# Side-chain recognition between a minibinder and a mannose-6-phosphate isomerase

The target was a cupin-superfamily mannose-6-phosphate isomerase from Natronorubrum.

Target sequence: MDYSVVDPDELEPIEDRDCDLRLVSKSAGLENVAINRFRAEPGEQLPLAYHYHEQQEEAFIVQSGTLHVETPDGEYEVPAGSVFSVRPEAPQRAYNPADAETAVEVFAIGAPAVRGDAVKYEPDDE

Starting binder sequence: GVLLKIESEYWRMELMKDGDEIFFELKVEGKTKTYLKEDDEDLEEFVEEILKKAIEEEEKIKR

Co-folded model of the target and the binder:
Amino acid sequence: MDYSVVDPDELEPIEDRDCDLRLVSKSAGLENVAINRFRAEPGEQLPLAYHYHEQQEEAFIVQSGTLHVETPDGEYEVPAGSVFSVRPEAPQRAYNPADAETAVEVFAIGAPAVRGDAVKYEPDDE
Amino acid sequence: GVLLKIESEYWRMELMKDGDEIFFELKVEGKTKTYLKEDDEDLEEFVEEILKKAIEEEEKIKR
Repeated sequence: MDYSVVDPDELEPIEDRDCDLRLVSKSAGLENVAINRFRAEPGEQLPLAYHYHEQQEEAFIVQSGTLHVETPDGEYEVPAGSVFSVRPEAPQRAYNPADAETAVEVFAIGAPAVRGDAVKYEPDDE
Repeated sequence: GVLLKIESEYWRMELMKDGDEIFFELKVEGKTKTYLKEDDEDLEEFVEEILKKAIEEEEKIKR
């Protein structure tokens, strides 16, 4: 099939994640671009852990709420309508703080769509 | 615990499961990286890619 329409809300959420995750690009059959929809309630984080990608760059397109991102360079606050980008090898942990008033909803786009690319970042584990 | 362990003269890989998290520890020349299995990867793809990384590191050492 050359074309598809995917409504993330009609997908099954991924089990055992801190926040709501829907695998959009996988459902759409895209092979070169990873697209995932995250919805994080106050206090939830988007990734499995504080991490970096070896090859993949990522863009977080914030749809609603305000995305907070912890990095070694400090904290970023990304309002709805803005895009946060992450280069390969740059550690980050995207989250919604516990005192937030609303959920944050984000489309995360990663390219290239690589396997075995996420590495846990442990700043005190030298 | 440990689900799979593979090693060579130059590297060691351990596939581990902790609760619902699956990850690979790859040790090369005393340095360890912990690779996280993401939800859009199946286990076989994950294992294959980390093995490729181990082989690439071995080739760098042999140079």

All structures and binding effects described here were computed, not measured.

## Strand 4 and the helix facing target R115

Step 1 made the change Y35V in binder strand 4, where the tyrosine hydrogen-bonded to target E54 and lay against E54 and V119. Relative to the starting template, it was predicted to disfavor complex formation. Valine reached only target G116, so the tyrosine's length and hydroxyl probably mattered.

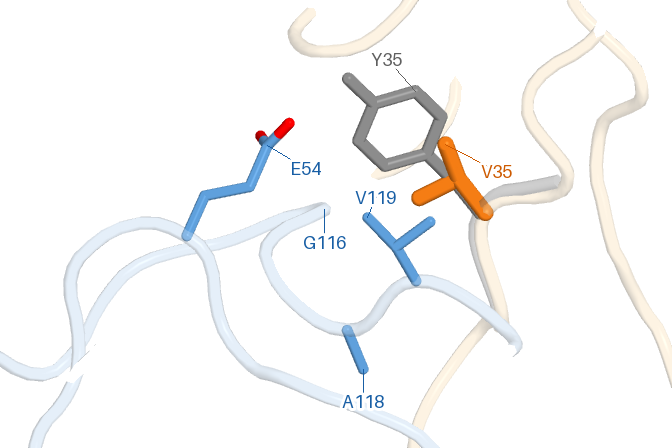
Y35V near target E54, G116 and V119, with the old side chain gray, the new one orange and target residues blue. Only one of the repeated predictions is pictured each time, with dashes for its possible hydrogen bonds; a bond that most other predictions lack is treated as absent in the text.

Step 2 was K37E+E49G. Loop residue K37 grazed target L48, and helix residue E49 rested on target R115. The pair impaired predicted binding. E37 still grazed L48, but G49 scarcely reached R115. Glycine offers little packing surface and tends to destabilize helices, though the charge reversal may have contributed.

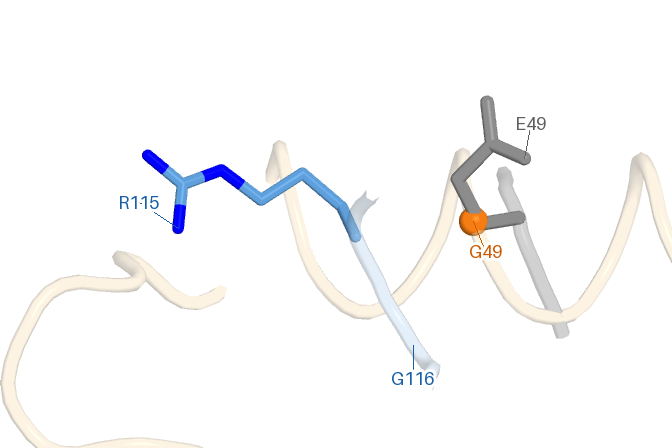
E49G beside target R115 and G116.

Step 3, D20N+E49A, revisited position 49 and altered a loop aspartate lying against target D16. The pair strengthened modelled binding and became the template. N20 hydrogen-bonded to the D16 backbone, while A49 kept the R115 contact. Relief of repulsion between the aspartates was a plausible cause, but neither change was tested alone.

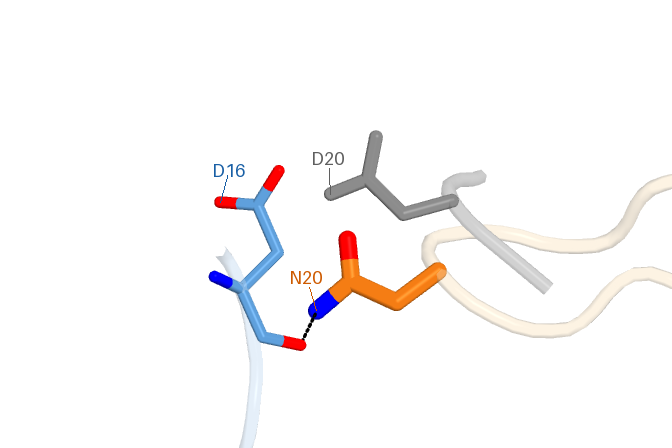
D20N beside target D16.

Step 4 was E45D+E48S in the helix, where E45 formed a salt bridge with target R115 and E48 had no lasting partner. Binding was expected to stay about the same, and the template was kept. D45 touched R115 without the bridge, which therefore seemed dispensable here.

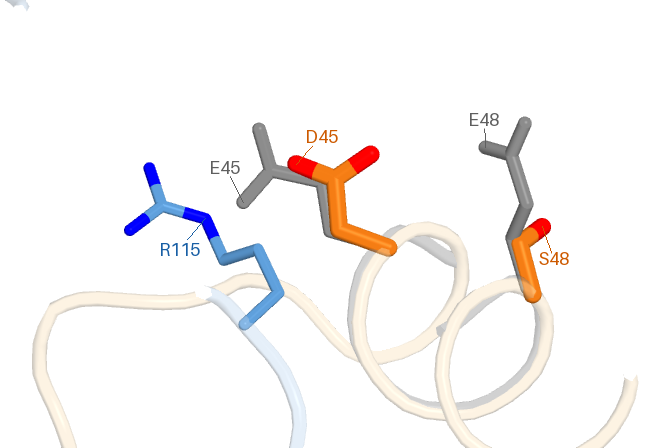
E45D+E48S with target R115.

## The loop after strand 4 and the region around target E54

In step 5, E38T+D40S, the binder's E38 had hydrogen-bonded to target H53 and touched A118, while D40 brushed L23, K26 and A34. Once changed, the binder was predicted to be neither tighter nor weaker, and the template stayed. Both new residues made only glancing contacts, suggesting that neither acid was essential.

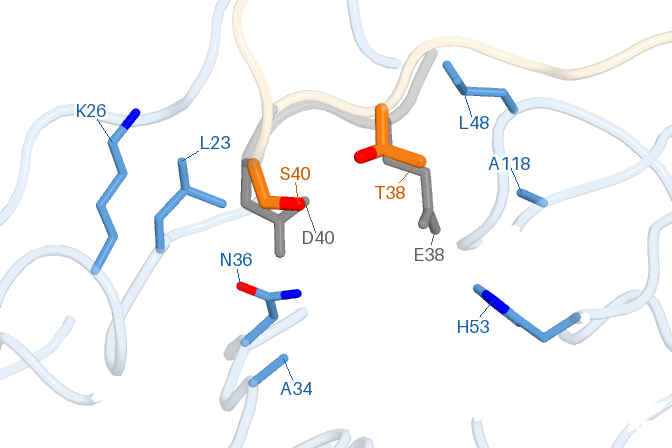
E38T+D40S near target L23, K26, H53 and A118.

Step 6, E38D+E45W, replaced the glutamates that engaged target H53 and R115. The modelled complex seemed more loosely bound. D38 hardly reached H53, and W45 lay on R115 without a salt bridge. Similar losses had been tolerated before, so tryptophan's bulk or aspartate's placement may have been responsible.

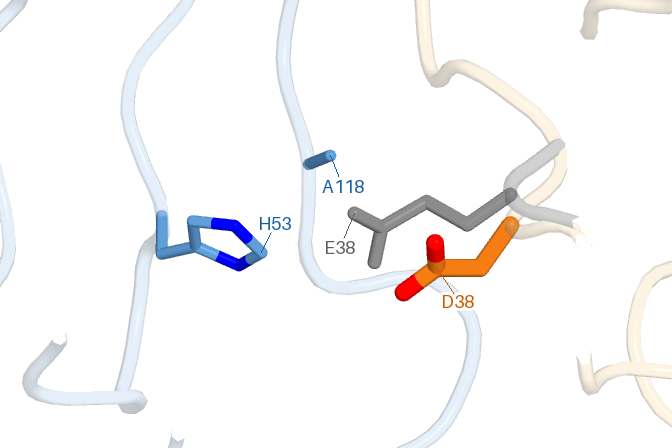
E38D near target H53 and A118.

Step 7 was K33S+K53L. Both lysines, in strand 4 and the helix respectively, formed salt bridges with target E54; K33 also touched V119, and K53 hydrogen-bonded to the G116 backbone. Relative to the template, the pair strongly disfavored the predicted complex. S33 lost contact and L53 only brushed E54, probably leaving that carboxylate poorly compensated.

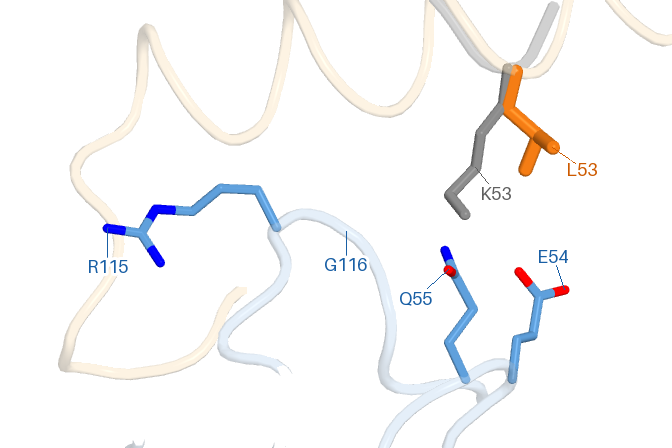
K53L near target E54, R115 and G116.

Step 8, Y35Q+E48V, replaced the tyrosine on target E54 and V119 along with a helix residue that had no steady contact. It severely impaired predicted binding, and no reliable binding mode emerged. Losing the aromatic ring was a likely cause, as in step 1, although valine also suits helices poorly.

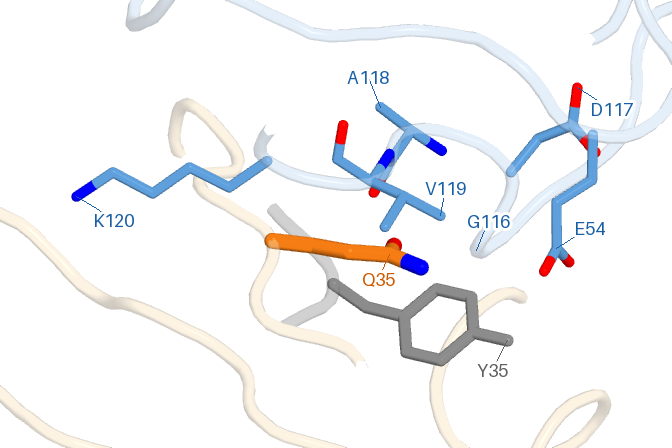
Y35Q laid onto the template's pose, near target E54 and V119.

## The loops and the charged rim

Step 9 was E21M+D42E. In binder strand 3, E21 skimmed target L48, A49 and K120, while loop residue D42 had no regular partner. The pair strengthened predicted binding and was carried forward. M21 settled against L48, and E42 formed a salt bridge with target K26. A nonpolar match and a longer acidic reach could each have helped, even though the binder's E38 lost its bond to H53.

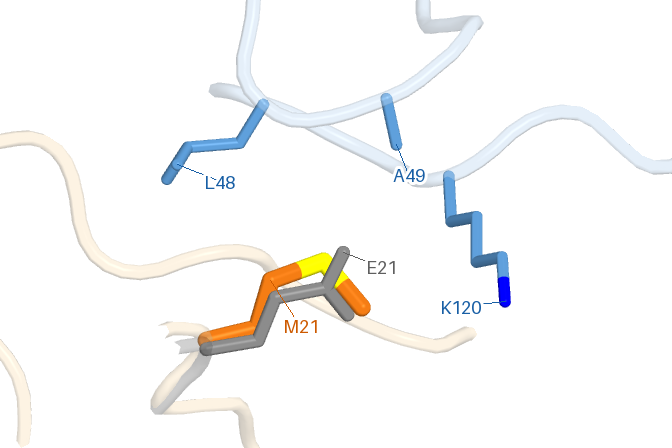
E21M near target L48, A49 and K120.

Step 10, K33I+E42Q, replaced the residues bridging to target E54 and K26. The expectation from the model was weaker binding. I33 still touched target V119 and Q42 grazed K26, but both salt bridges were gone, suggesting that charge mattered at one or both sites.

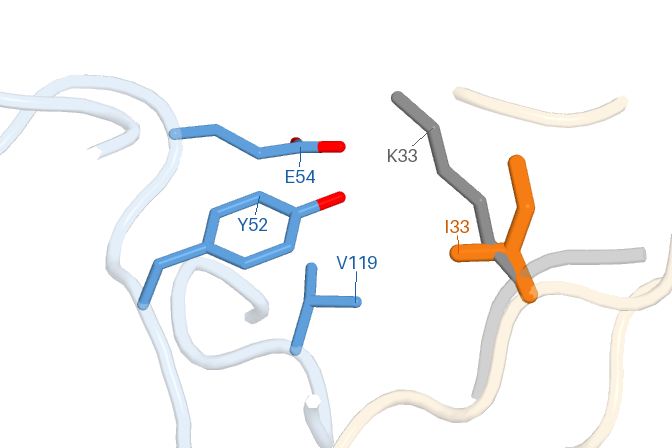
K33I near target Y52, E54 and V119.

Step 11 was F46Y+K53E in the helix. Both old residues touched target G116, and K53 also paired with E54. With these changes, the binder became a much weaker predicted partner and could not be placed with confidence. A glutamate facing E54 would likely be repelled, while the added hydroxyl's effect remained unresolved.

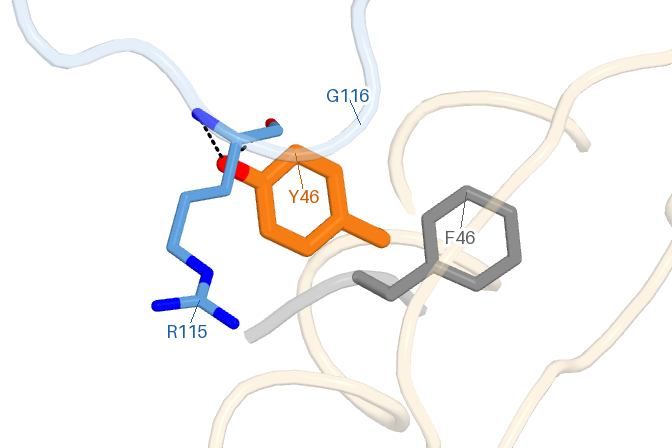
F46Y near target R115 and G116.

Step 12 was N20W+D39L. N20 bonded to the target's D16 backbone, while loop residue D39 touched target I14 and L21 and paired with R17. The computed complex seemed far more loosely bound and had no dependable arrangement. Hydrophobic bulk may have fitted poorly beside these charged residues.

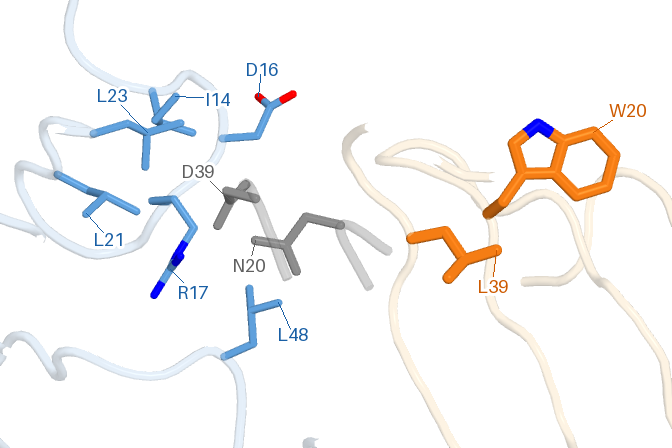
N20W+D39L laid onto the template's pose, near target I14, D16, R17 and L21.

## The surface around target R115 to K120

Step 13 was L36F+I50R. Strand residue L36 shared a backbone hydrogen bond with target A118 and touched K120, while helix residue I50 covered target G116. Relative to the template, complex formation was predicted to be strongly disfavored, with no trustworthy pose. Phenylalanine may have crowded the strand pairing, or arginine may have been ill suited to close packing near R115.

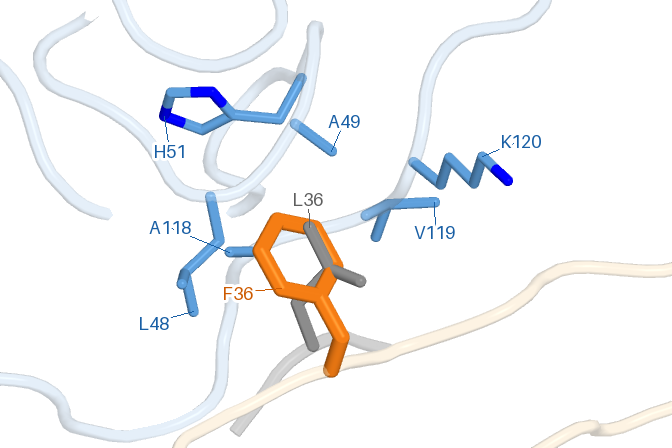
L36F near target L48, A118 and K120.

Step 14, N20D+A49D, replaced the residues on target D16 and R115. It greatly impaired modelled binding. D49 gained a salt bridge with R115, but D20 again faced a like charge, and the binder's E42 and F46 lost their contacts with target K26 and G116. Renewed repulsion, or aspartate's poor fit in a helix, probably outweighed the new bridge.

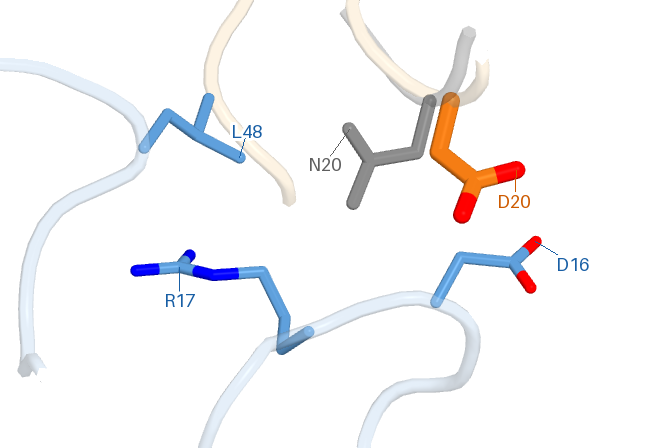
N20D near target D16, R17 and L48.

Step 15 tested A49Q alone, at the helix position resting on target R115. It sharply weakened predicted binding. Q49 still touched R115, while the binder's D40 and K53 lost packing against target L23 and G116. Alanine may have allowed a closer fit, although these small shifts hardly explained so large an effect.

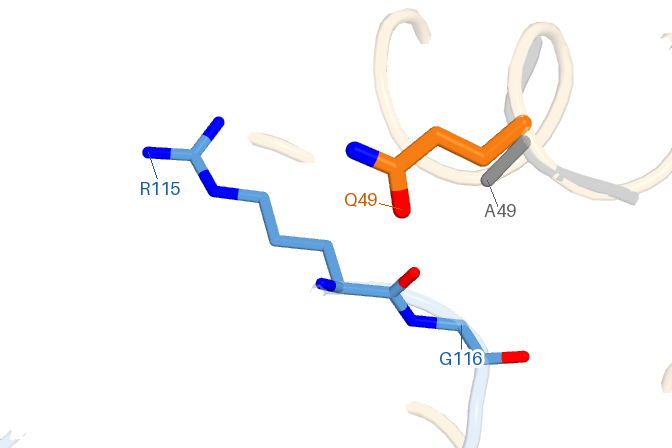
A49Q beside target R115 and G116.

## The binder's sheet and neighboring contacts

Step 16 was F24I, at a strand 3 position with no persistent target contact. The model pointed to stronger binding, and the change entered the template. I24 made no contact either, so the interface did not explain the gain. Isoleucine favors strands and may have helped through the binder's own fold.

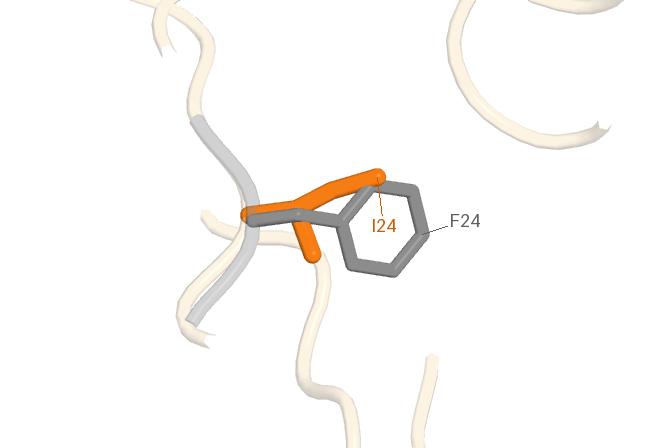
F24I, with no target residue close enough to draw.

Step 17, E45R+I50L, altered the helix residues that paired with target R115 and covered G116. Once these were introduced, the predicted binding became much weaker and the pose uncertain. Arginine facing arginine was a likely penalty, but leucine's different shape could also have contributed.

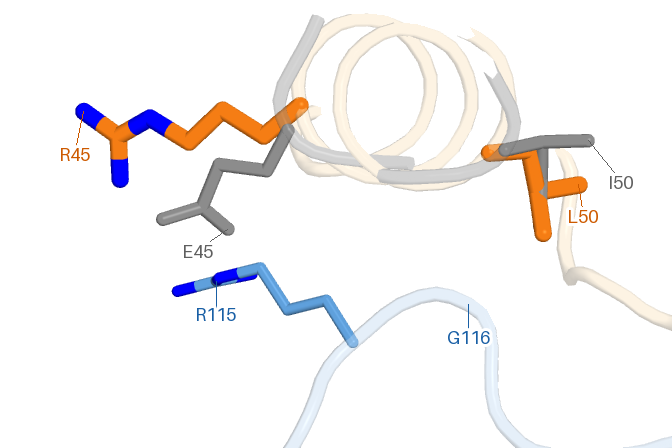
E45R+I50L near target R115 and G116.

Step 18 was M16Y in binder strand 2, where methionine had no steady target contact. With it, the modelled complex seemed far more loosely bound. Y16 also stayed clear of the target, yet the binder's D39 lost target I14 and R17, and E38 shifted from A118 to R17. The ring may have displaced that loop indirectly.

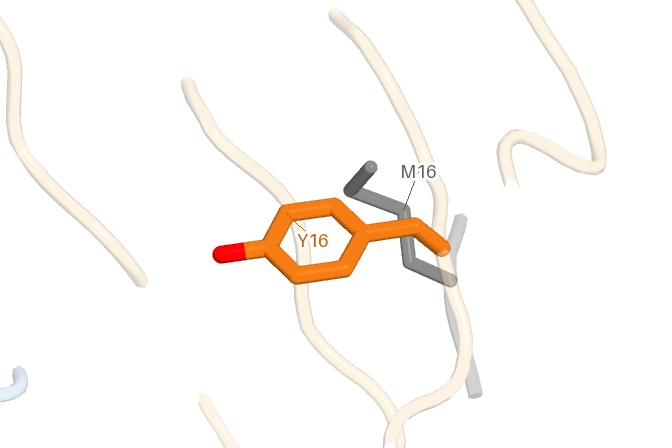
M16Y, with no target residue close enough to draw.

Step 19 was L4M+D39P. L4, in strand 1, lay off the interface, while D39 touched target I14 and L21 and bridged to R17. Predicted complex formation was essentially unaffected, and the template was retained. M4 made no contact, P39 packed against R17 and L21, and the binder's E38 regained its bond to target H53, perhaps offsetting the lost bridge.

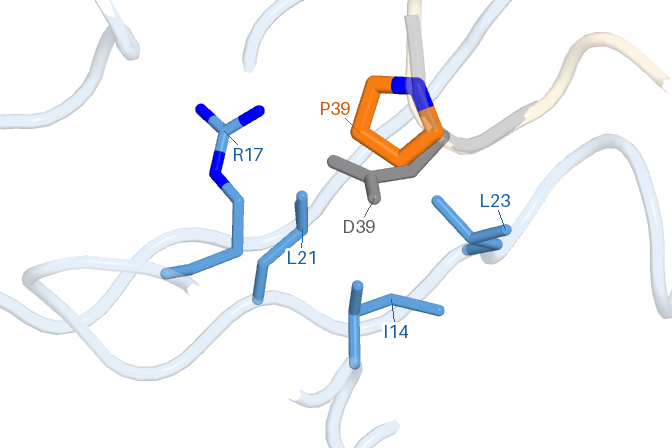
D39P near target I14, R17 and L21.

## The interface as a whole

The best design was the template from step 16, carrying D20N+E21M+F24I+D42E+E49A. Its interface was modelled with confidence, and its predicted binding was far better than that of the starting binder.

Final binder sequence: GVLLKIESEYWRMELMKDGNMIFIELKVEGKTKTYLKEDDEELEEFVEAILKKAIEEEEKIKR

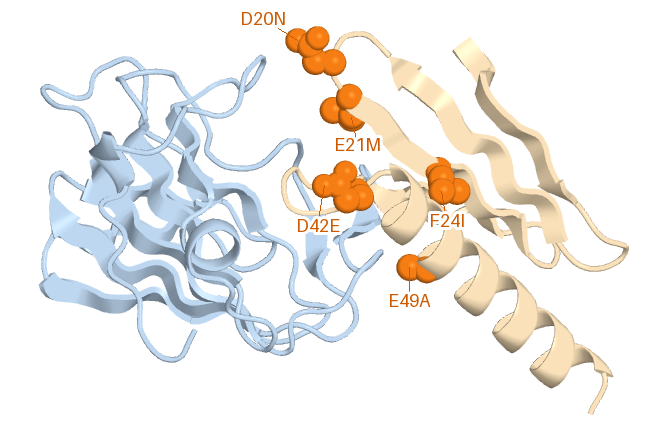
The final complex, with the target pale blue, the binder pale orange and the side chains that differ from the start as orange spheres.

The predictions favored a binder strand paired, through the backbone of T34 and L36, with target K120 and A118. Beside it, target E54 was best served by the binder's aromatic Y35 and the lysines at 33 and 53. On the helix, the favored arrangement placed hydrophobic F46 and I50 over target G116, with a small alanine at 49 and an acid at 45 facing R115.

At the rim, the predictions favored neutral N20 by target D16, nonpolar M21 on target L48 and the long acid E42 toward target K26, though these arrived in paired changes. Binder positions 38 to 40 tolerated some compact replacements. Away from the contacts, isoleucine was preferred at 24 and methionine over tyrosine at 16.

The designs predicted to bind worse suggested avoiding like charges opposite target D16, E54 or R115, loss of the ring at binder position 35, glutamine at 49, and added bulk at 20, 36 or 45. Apart from those at 35 and 49, these cautions rested on paired changes.